# Fitting a nanobody to a greasy, acidic patch on an ABC transporter

How do you cover a surface that is oily and charged at once? This site, on an ABC transporter from Proteiniborus ethanoligenes, set aromatic and aliphatic side chains beside carboxylates, across loops and neighbouring helices. A binder had to bury the greasy groups without leaving the charges stranded.

The target sequence, possibly a single domain of the protein: MRQDAILFEDTLRNNITMYQDVPDEKVISILSKVGLDSYANHDSLDMLILEGGTNLSGGEKRRVTLARSCLYS

The starting nanobody: QVQLVESGGGLVQPGGSLRLSCAASGFTISNKLMGWYRQAPGKQRELVARFFGGRATRYADSVKGRFTISGDNAKNTVYLQMNSLKPEDTAVYYCNAIVLDLSRGEIVGDYWGQGTQVTVSS

Backbone model:
Amino acid sequence: MRQDAILFEDTLRNNITMYQDVPDEKVISILSKVGLDSYANHDSLDMLILEGGTNLSGGEKRRVTLARSCLYS
Amino acid sequence: QVQLVESGGGLVQPGGSLRLSCAASGFTISNKLMGWYRQAPGKQRELVARFFGGRATRYADSVKGRFTISGDNAKNTVYLQMNSLKPEDTAVYYCNAIVLDLSRGEIVGDYWGQGTQVTVSS
Repeated sequence: MRQDAILFEDTLRNNITMYQDVPDEKVISILSKVGLDSYANHDSLDMLILEGGTNLSGGEKRRVTLARSCLYS
Repeated sequence: QVQLVESGGGLVQPGGSLRLSCAASGFTISNKLMGWYRQAPGKQRELVARFFGGRATRYADSVKGRFTISGDNAKNTVYLQMNSLKPEDTAVYYCNAIVLDLSRGEIVGDYWGQGTQVTVSS
């Protein structure tokens, strides 16, 4: 497994921003770009991700980690 | 080389307190995502507390108000102060460090200590 697939128990926002000060509007835009349209809204940013992303499908986990990479690339 | 060494575990009665320490070597904790996890017999490892940038960023609901994570950059050590301990807190406690690469949006390291046993028993 690649280490870039690691999700940690915290909000969706923090899993994407890696605790950096990023406007919510940018996070929402990135979520839409990676195909997580159902999460691309303000209320979903506070959704809890369980350790290792165990409350997400495998496809959802990969897209959240992709959102992280897209934000910082 | 990176090492995380936990200490401070032991046997304590319900209502008691313990302070765990996680001494780090091979990197500095100041820019790492530090955490305490625990694993009770027959259960999956679970997050207890997380620490980044000099602040606690998360506590498990089961420990809120009783446990406090903190760090001392000069000693390169993360602590877990455990108060009002309950039998349900009995577990092996592990220190974890996650190394972030913000330039690429990646996690490039995931390190674990050996664990320290905490037993809360009347």

Numbering ran sequentially along each chain, not by an antibody scheme. Every structure and every effect on binding here came from computation, and none from a laboratory measurement.

At the outset, the binder's Leu33 in CDR1 lay against target Phe8 and Tyr19. In CDR2, Arg50 and Arg58 paired with target Glu51 and Glu9, respectively, while CDR3 covered target Ile6, Phe8, Met18 and Gln20. In each round, a script made substitutions in the best binder so far, the working design.

## Round 1: p.Leu33Tyr/p.Arg104Leu

Following p.Leu33Tyr/p.Arg104Leu, the target was predicted to be bound worse than by the working design. Leu33 had rested on target Phe8 and Tyr19, while Arg104 in CDR3 only grazed target Ser69 and Tyr72. The variant found no reliable placement. Tyrosine may have crowded the target's rings, but the substitutions could not be separated.

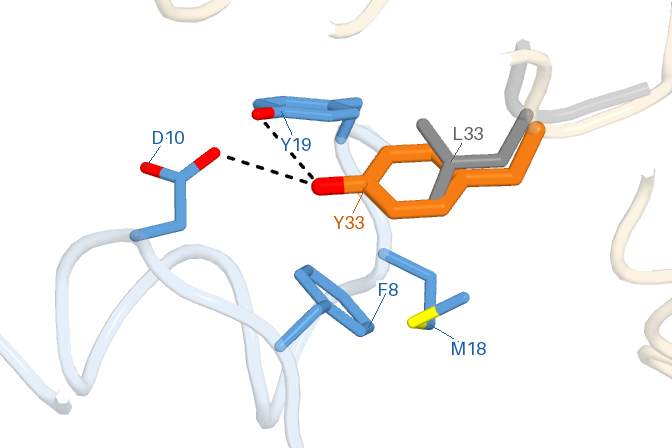
Position 33 in p.Leu33Tyr, with the old side chain gray, the new one orange, and target Phe8, Asp10, Met18 and Tyr19 blue. The close-ups each come from a single predicted structure, whose polar contacts are dashed; the description keeps to bonds found in a majority of the models.

## Round 2: p.Leu33Ala/p.Val108Pro

As a result of p.Leu33Ala/p.Val108Pro, predicted affinity fell sharply, and no convincing complex emerged. Alanine offered little to cover target Phe8 and Tyr19. Val108 had merely brushed target Gln3, but proline could have bent the CDR3 backbone. Either might have been responsible.

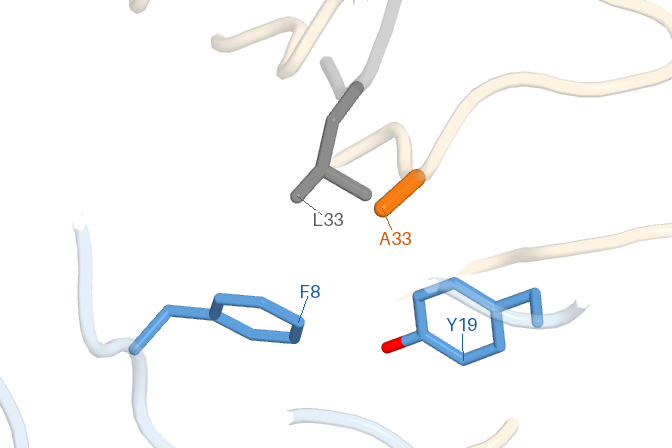
The p.Leu33Ala substitution beside target Phe8 and Tyr19.

## Round 3: p.Leu102Gly/p.Glu106Val

With p.Leu102Gly/p.Glu106Val in place, the target was engaged less well in the model, and the docking became uncertain. Both positions lay in CDR3, where Leu102 had leaned on target Met18 and Gln20 and Glu106 had hardly reached that methionine. Glycine plausibly removed useful packing and loosened the loop, although valine may have contributed.

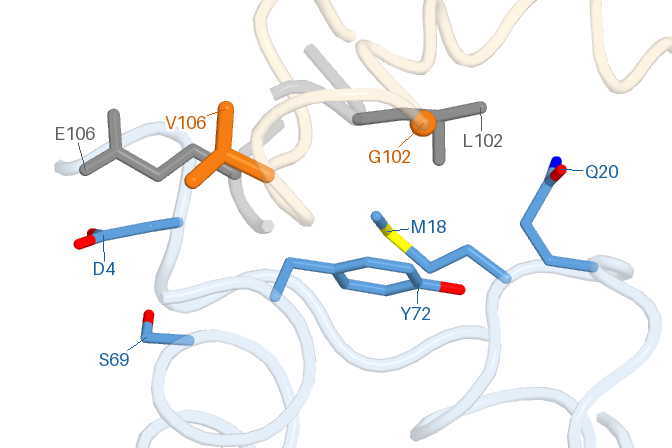
The p.Leu102Gly/p.Glu106Val pair with target Asp4, Met18, Gln20, Ser69 and Tyr72.

## Round 4: p.Leu33Val/p.Ile107His

For the p.Leu33Val/p.Ile107His variant, computed binding was about the same as for the working design. Val33 kept target Tyr19 but lost Phe8. In CDR3, His107 gave up isoleucine's hold on target Ile6 and Phe8, just skimming Gln3 and Asp4.

The binder shifted, losing among other contacts Arg50's salt bridge to target Glu51. New ones perhaps compensated, including a hydrogen bond from Thr57 to target Tyr19 and packing of Leu100 on target Tyr72. The starting sequence remained the working design.

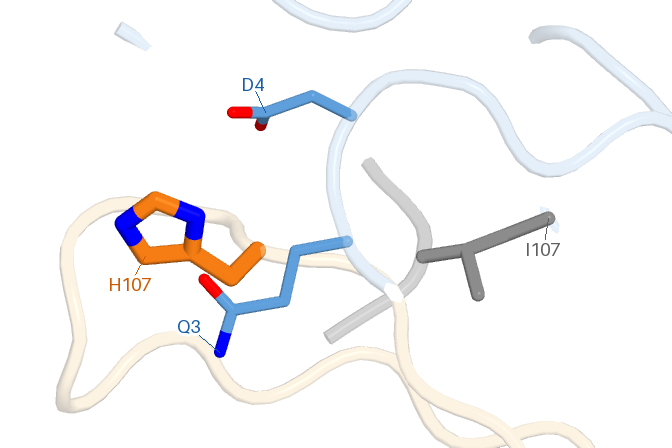
The p.Ile107His substitution near target Gln3 and Asp4, with the old binder laid onto the new pose.

## Round 5: p.Thr57Arg/p.Leu102Phe

Following p.Thr57Arg/p.Leu102Phe, the target was predicted to be bound far better. Arg57 in CDR2 lay on target Tyr19, as threonine had. Phe102 retained target Met18 and Gln20 and also reached Tyr72. Elsewhere, Ile107 met target Arg68 and Asp110 paired with target Arg2, while Arg58 left target Leu48.

A broad ring spanning loop and helix was an attractive explanation, but arginine's long side chain also suited an aromatic face. Both substitutions entered the working design.

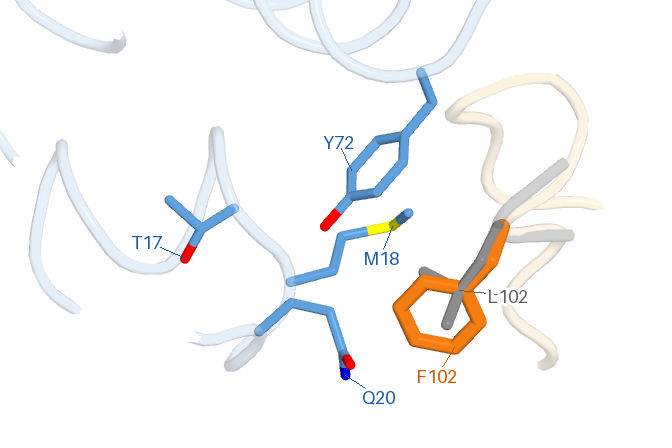
The p.Leu102Phe substitution among target Thr17, Met18, Gln20 and Tyr72.

## Round 6: p.Leu33Ile/p.Arg57Lys

As a result of p.Leu33Ile/p.Arg57Lys, expected affinity decreased. Ile33 still touched target Phe8 and Tyr19, Lys57 still touched that tyrosine, and Arg50 even gained a hydrogen bond to the backbone of target Glu9. The contacts did not explain the decline.

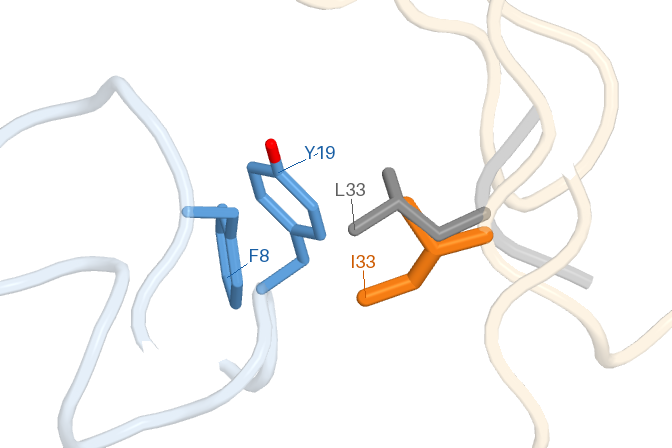
The p.Leu33Ile substitution next to target Phe8 and Tyr19.

## Round 7: p.Arg58Lys/p.Leu100Gln

With p.Arg58Lys/p.Leu100Gln in place, modelled engagement was weaker than with the working design. Lys58 touched target Glu9 as well as Asp10, which arginine had already contacted. Gln100 in CDR3 stayed on target Met18, but brought a polar amide to a greasy partner, a possible cost. Ile107 also lost target Phe8, and Asp110 traded its salt bridge with target Arg2 for packing on Ile6.

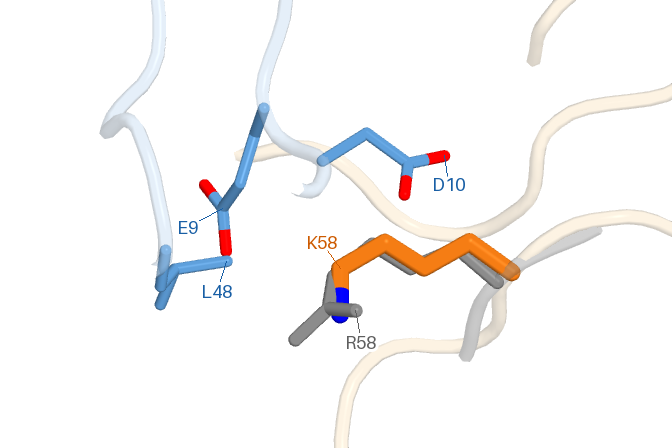
The p.Arg58Lys substitution with target Glu9, Asp10 and Leu48.

## Round 8: p.Arg50Asp/p.Arg104Lys

For the p.Arg50Asp/p.Arg104Lys variant, the interface was predicted to bind far worse, with no trustworthy pose. Arg50 had packed against target Phe8 and paired with Glu51, so aspartate put a short, negative side chain near the target's acids. That seemed a likelier cause than the conservative change at peripheral position 104.

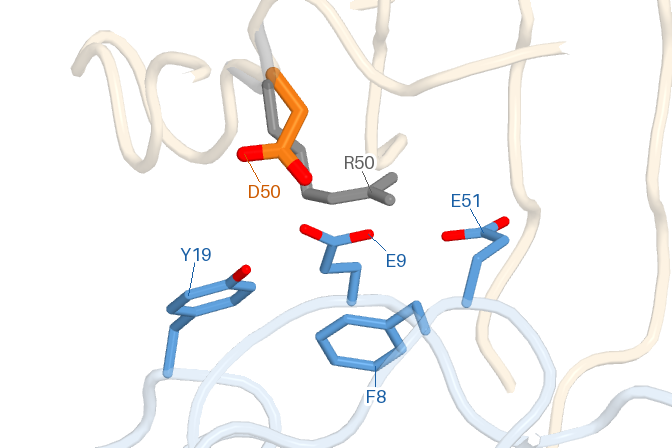
The p.Arg50Asp substitution near target Phe8, Glu9, Tyr19 and Glu51, with the variant laid onto the earlier design's pose.

## Round 9: p.Arg50Trp/p.Ile107His

Following p.Arg50Trp/p.Ile107His, the target was predicted to be bound much less well, and the binder could not be placed with confidence. Tryptophan offered bulk but no charge for target Glu51. Histidine replaced an isoleucine that had covered target Ile6, Phe8 and Arg68. His107 had been tolerated in round 4, albeit in another background, so suspicion leaned toward position 50.

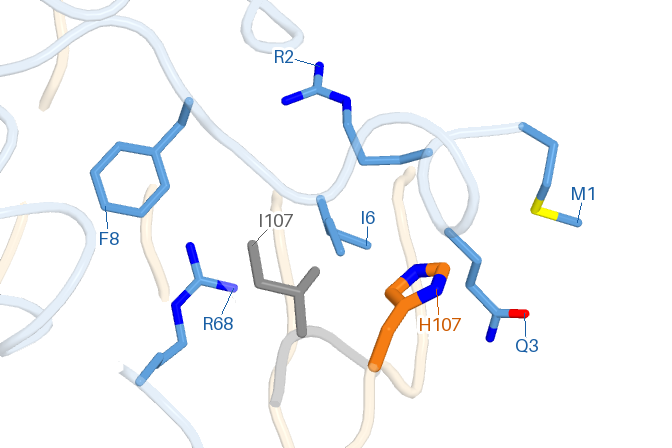
The p.Ile107His substitution near target Ile6, Phe8 and Arg68, with the variant laid onto the earlier design's pose.

## Round 10: p.Leu100Phe/p.Val108Thr

As a result of p.Leu100Phe/p.Val108Thr, computed affinity increased. Leucine had reached only target Met18, whereas Phe100 extended to helical Arg68 and Tyr72. Thr108 made no lasting contact, which suggested, without proving, that the ring mattered more.

Arg50 gained a hydrogen bond to the backbone of target Glu9, and Arg58 a salt bridge to its side chain. Ile107 let go of target Phe8 and Arg68, and Asp110 moved from target Arg2 to Ile6. Both substitutions were carried forward.

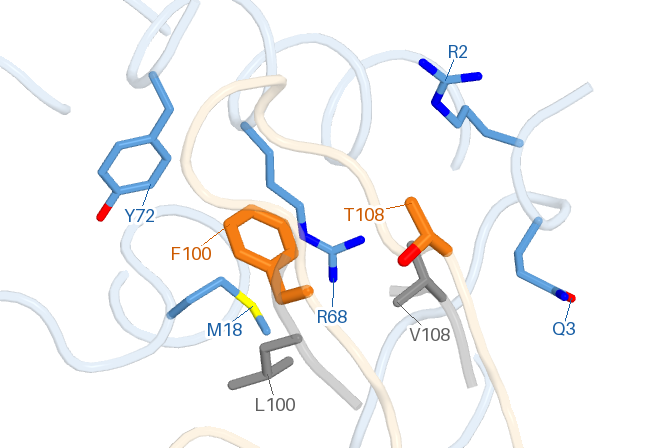
The p.Leu100Phe/p.Val108Thr pair with target Arg2, Gln3, Met18, Arg68 and Tyr72.

## Round 11: p.Gly105Leu

With p.Gly105Leu in place, the target was engaged far more poorly in the model. The backbone of Gly105, in CDR3, had hydrogen-bonded to target Ser69. Leucine lost that bond and rested on target Tyr72 instead. Glycine probably permitted a close approach or backbone turn that added hydrophobic contact could not replace.

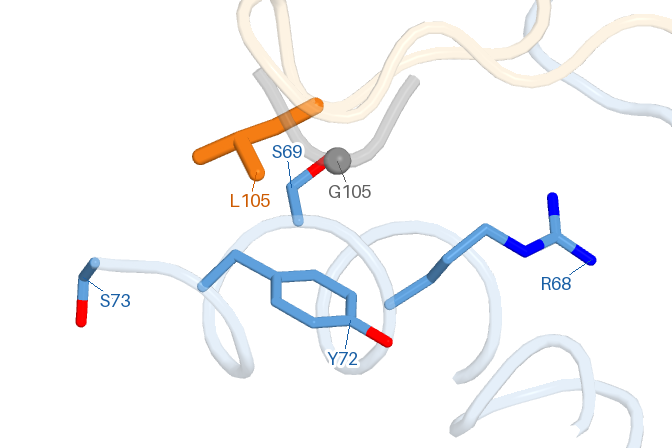
The p.Gly105Leu substitution beside target Arg68, Ser69, Tyr72 and Ser73.

## Round 12: p.Arg57Lys

For the p.Arg57Lys variant, predicted binding was essentially unchanged. Lysine lay on target Tyr19 as arginine had, though neighbouring Arg58 lost its salt bridge to target Glu9. Either long, basic side chain apparently served, which pointed toward Ile33 as the liability in round 6. Arg57 stayed.

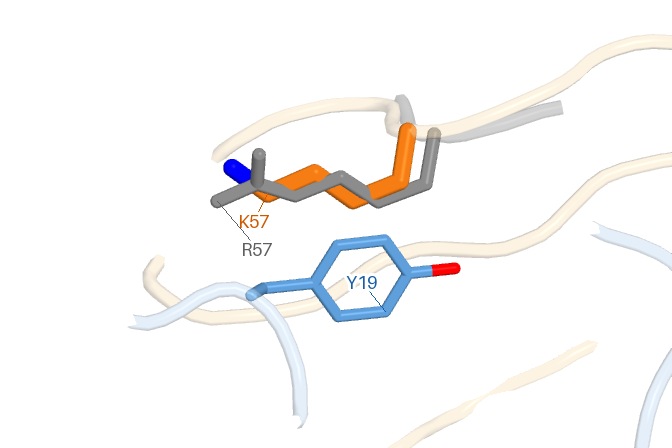
The p.Arg57Lys substitution against target Tyr19.

## Round 13: p.Asp110Glu

Following p.Asp110Glu, the target was expected to be bound about as well as by the working design. Aspartate at this CDR3 position had packed on target Ile6, while glutamate only glanced off Ile6 and Gln3. Presumably neither acid gained much from a hydrocarbon neighbour. The substitution was not kept.

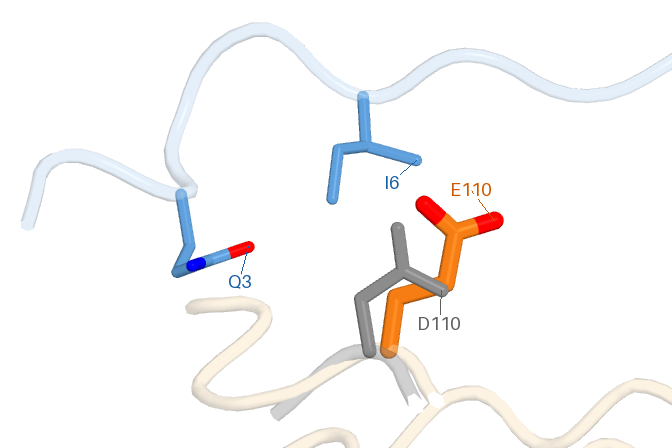
The p.Asp110Glu substitution near target Gln3 and Ile6.

## Round 14: p.Asp110Tyr

As a result of p.Asp110Tyr, predicted affinity rose. The partner was still target Ile6, but an aromatic ring likely covered it better than a carboxylate. Leu33 also gained target Met18, Ile98 in CDR3 gained target Phe8, and Arg58 formed a salt bridge with target Asp10. Arg50's bridge to target Glu51 disappeared, so that pairing seemed dispensable. Tyr110 joined the working design.

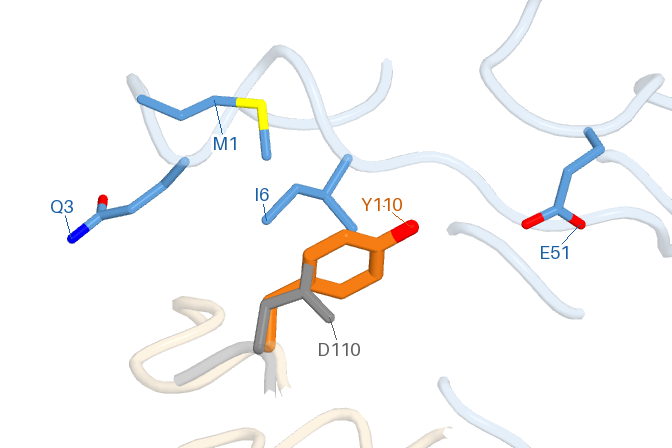
The p.Asp110Tyr substitution with target Met1, Gln3, Ile6 and Glu51.

## Round 15: p.Phe100Gln

With p.Phe100Gln in place, computed engagement weakened. Glutamine kept target Met18 but lost Arg68 and Tyr72, and Gly105 lost its backbone-to-backbone hydrogen bond with target Ser69. New contacts, including a salt bridge from Arg50 to target Asp10, did not make up the difference. This lone substitution supported the idea that the ring held CDR3 against the target's helix.

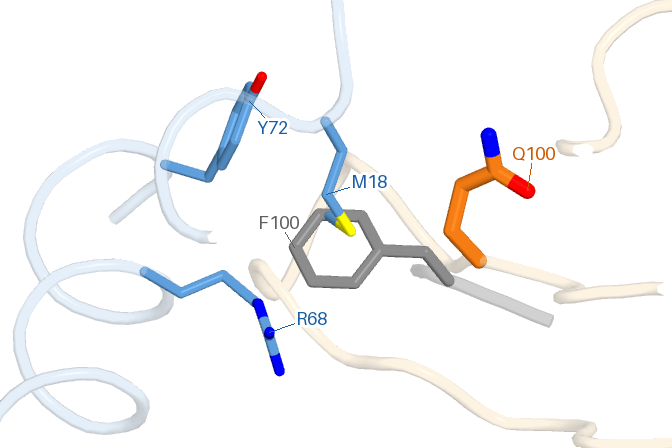
The p.Phe100Gln substitution facing target Met18, Arg68 and Tyr72.

## Round 16: p.Leu33Val/p.Ile98Leu

For the p.Leu33Val/p.Ile98Leu variant, the interface was predicted to bind worse, even though Arg50 regained its bridge to target Glu51. Leu98 preserved contact with target Phe8, but Val33 lost Phe8 and Met18, retaining only Tyr19. Valine's shorter reach was a plausible cause, though it had been tolerated in the shifted pose of round 4 and Leu98 was not tested alone.

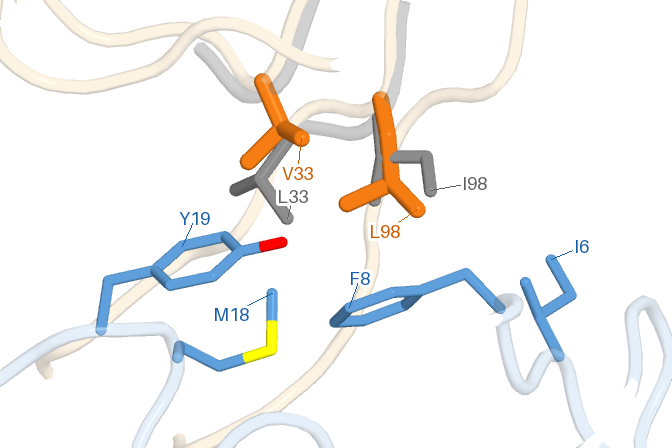
The p.Leu33Val/p.Ile98Leu pair among target Ile6, Phe8, Met18 and Tyr19.

## Round 17: p.Arg50Met/p.Phe102Thr

Following p.Arg50Met/p.Phe102Thr, the target was predicted to be bound far less well, with no credible docking. Methionine might have mimicked arginine's packing on target Phe8 and Tyr19, but not its hydrogen bond to the Glu9 backbone. Threonine was probably too small to span target Met18, Gln20 and Tyr72. Either loss could have mattered.

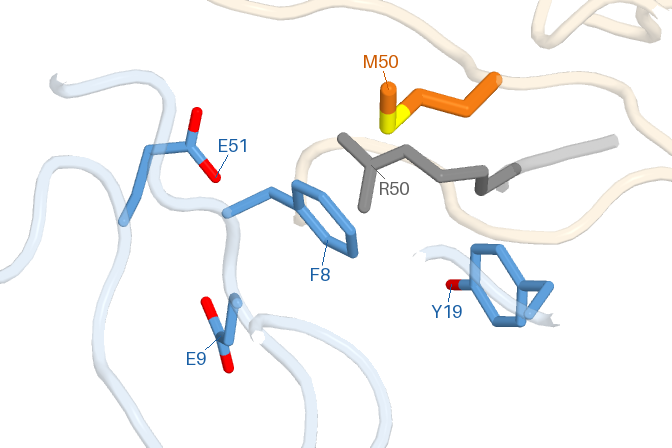
The p.Arg50Met substitution near target Phe8, Glu9, Tyr19 and Glu51.

## Round 18: p.Arg50Asp/p.Phe100Leu

As a result of p.Arg50Asp/p.Phe100Leu, expected affinity dropped steeply, and the pose was again unresolved. Leucine removed the ring that had reached target Arg68 and Tyr72, yet earlier designs had docked with Leu100. That implicated Asp50, which lacked arginine's reach and its ability to donate a hydrogen bond to target Glu9.

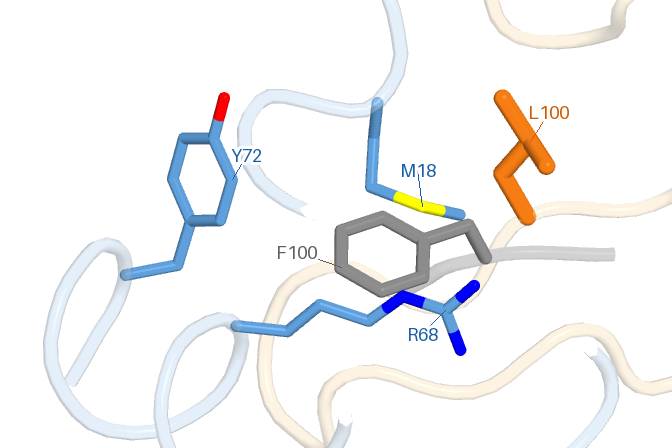
The p.Phe100Leu substitution beside target Met18, Arg68 and Tyr72.

## What this target wanted

The best design overall came from round 14 and carried p.Thr57Arg/p.Leu100Phe/p.Leu102Phe/p.Val108Thr/p.Asp110Tyr. It was predicted to bind far better than the starting nanobody, through a confidently modelled interface.

Its sequence: QVQLVESGGGLVQPGGSLRLSCAASGFTISNKLMGWYRQAPGKQRELVARFFGGRARRYADSVKGRFTISGDNAKNTVYLQMNSLKPEDTAVYYCNAIVFDFSRGEITGYYWGQGTQVTVSS

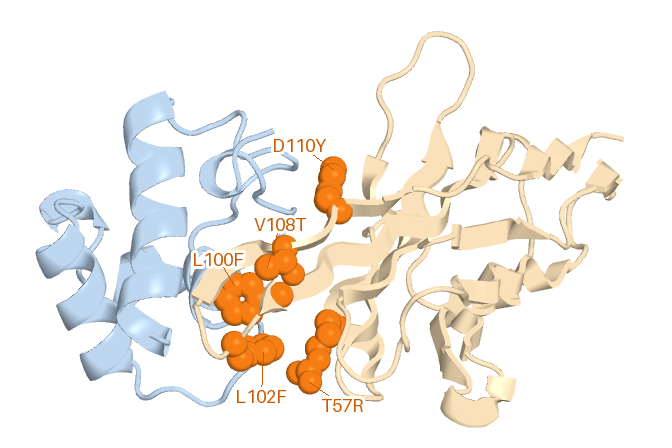
The whole final complex, with the target pale blue, the binder pale orange, and side chains that differ from the start as orange spheres.

The predictions favored aromatic rings in CDR3: phenylalanines at 100 and 102 to join target Met18 to Tyr72, and tyrosine at 110 over target Ile6. They favored leucine at 33, against target Phe8, Met18 and Tyr19, and glycine at 105, with its backbone bonded to target Ser69.

In CDR2, they favored arginine at 50, packing on the target's rings while hydrogen-bonding to the Glu9 backbone, although every replacement there came with a second substitution. Arg58 met target Glu9 and Asp10, and position 57 accepted arginine or lysine over target Tyr19. The binder's Tyr37, Phe52, Ile98 and Ile107 completed the interface, at target Glu51, Tyr19, Phe8 and Ile6, respectively.

The clearest things to avoid, by these predictions, were bulk at 105 and a polar amide at 100. Less certainly, they argued against replacing Arg50 or Leu33, or shrinking the side chain at 102.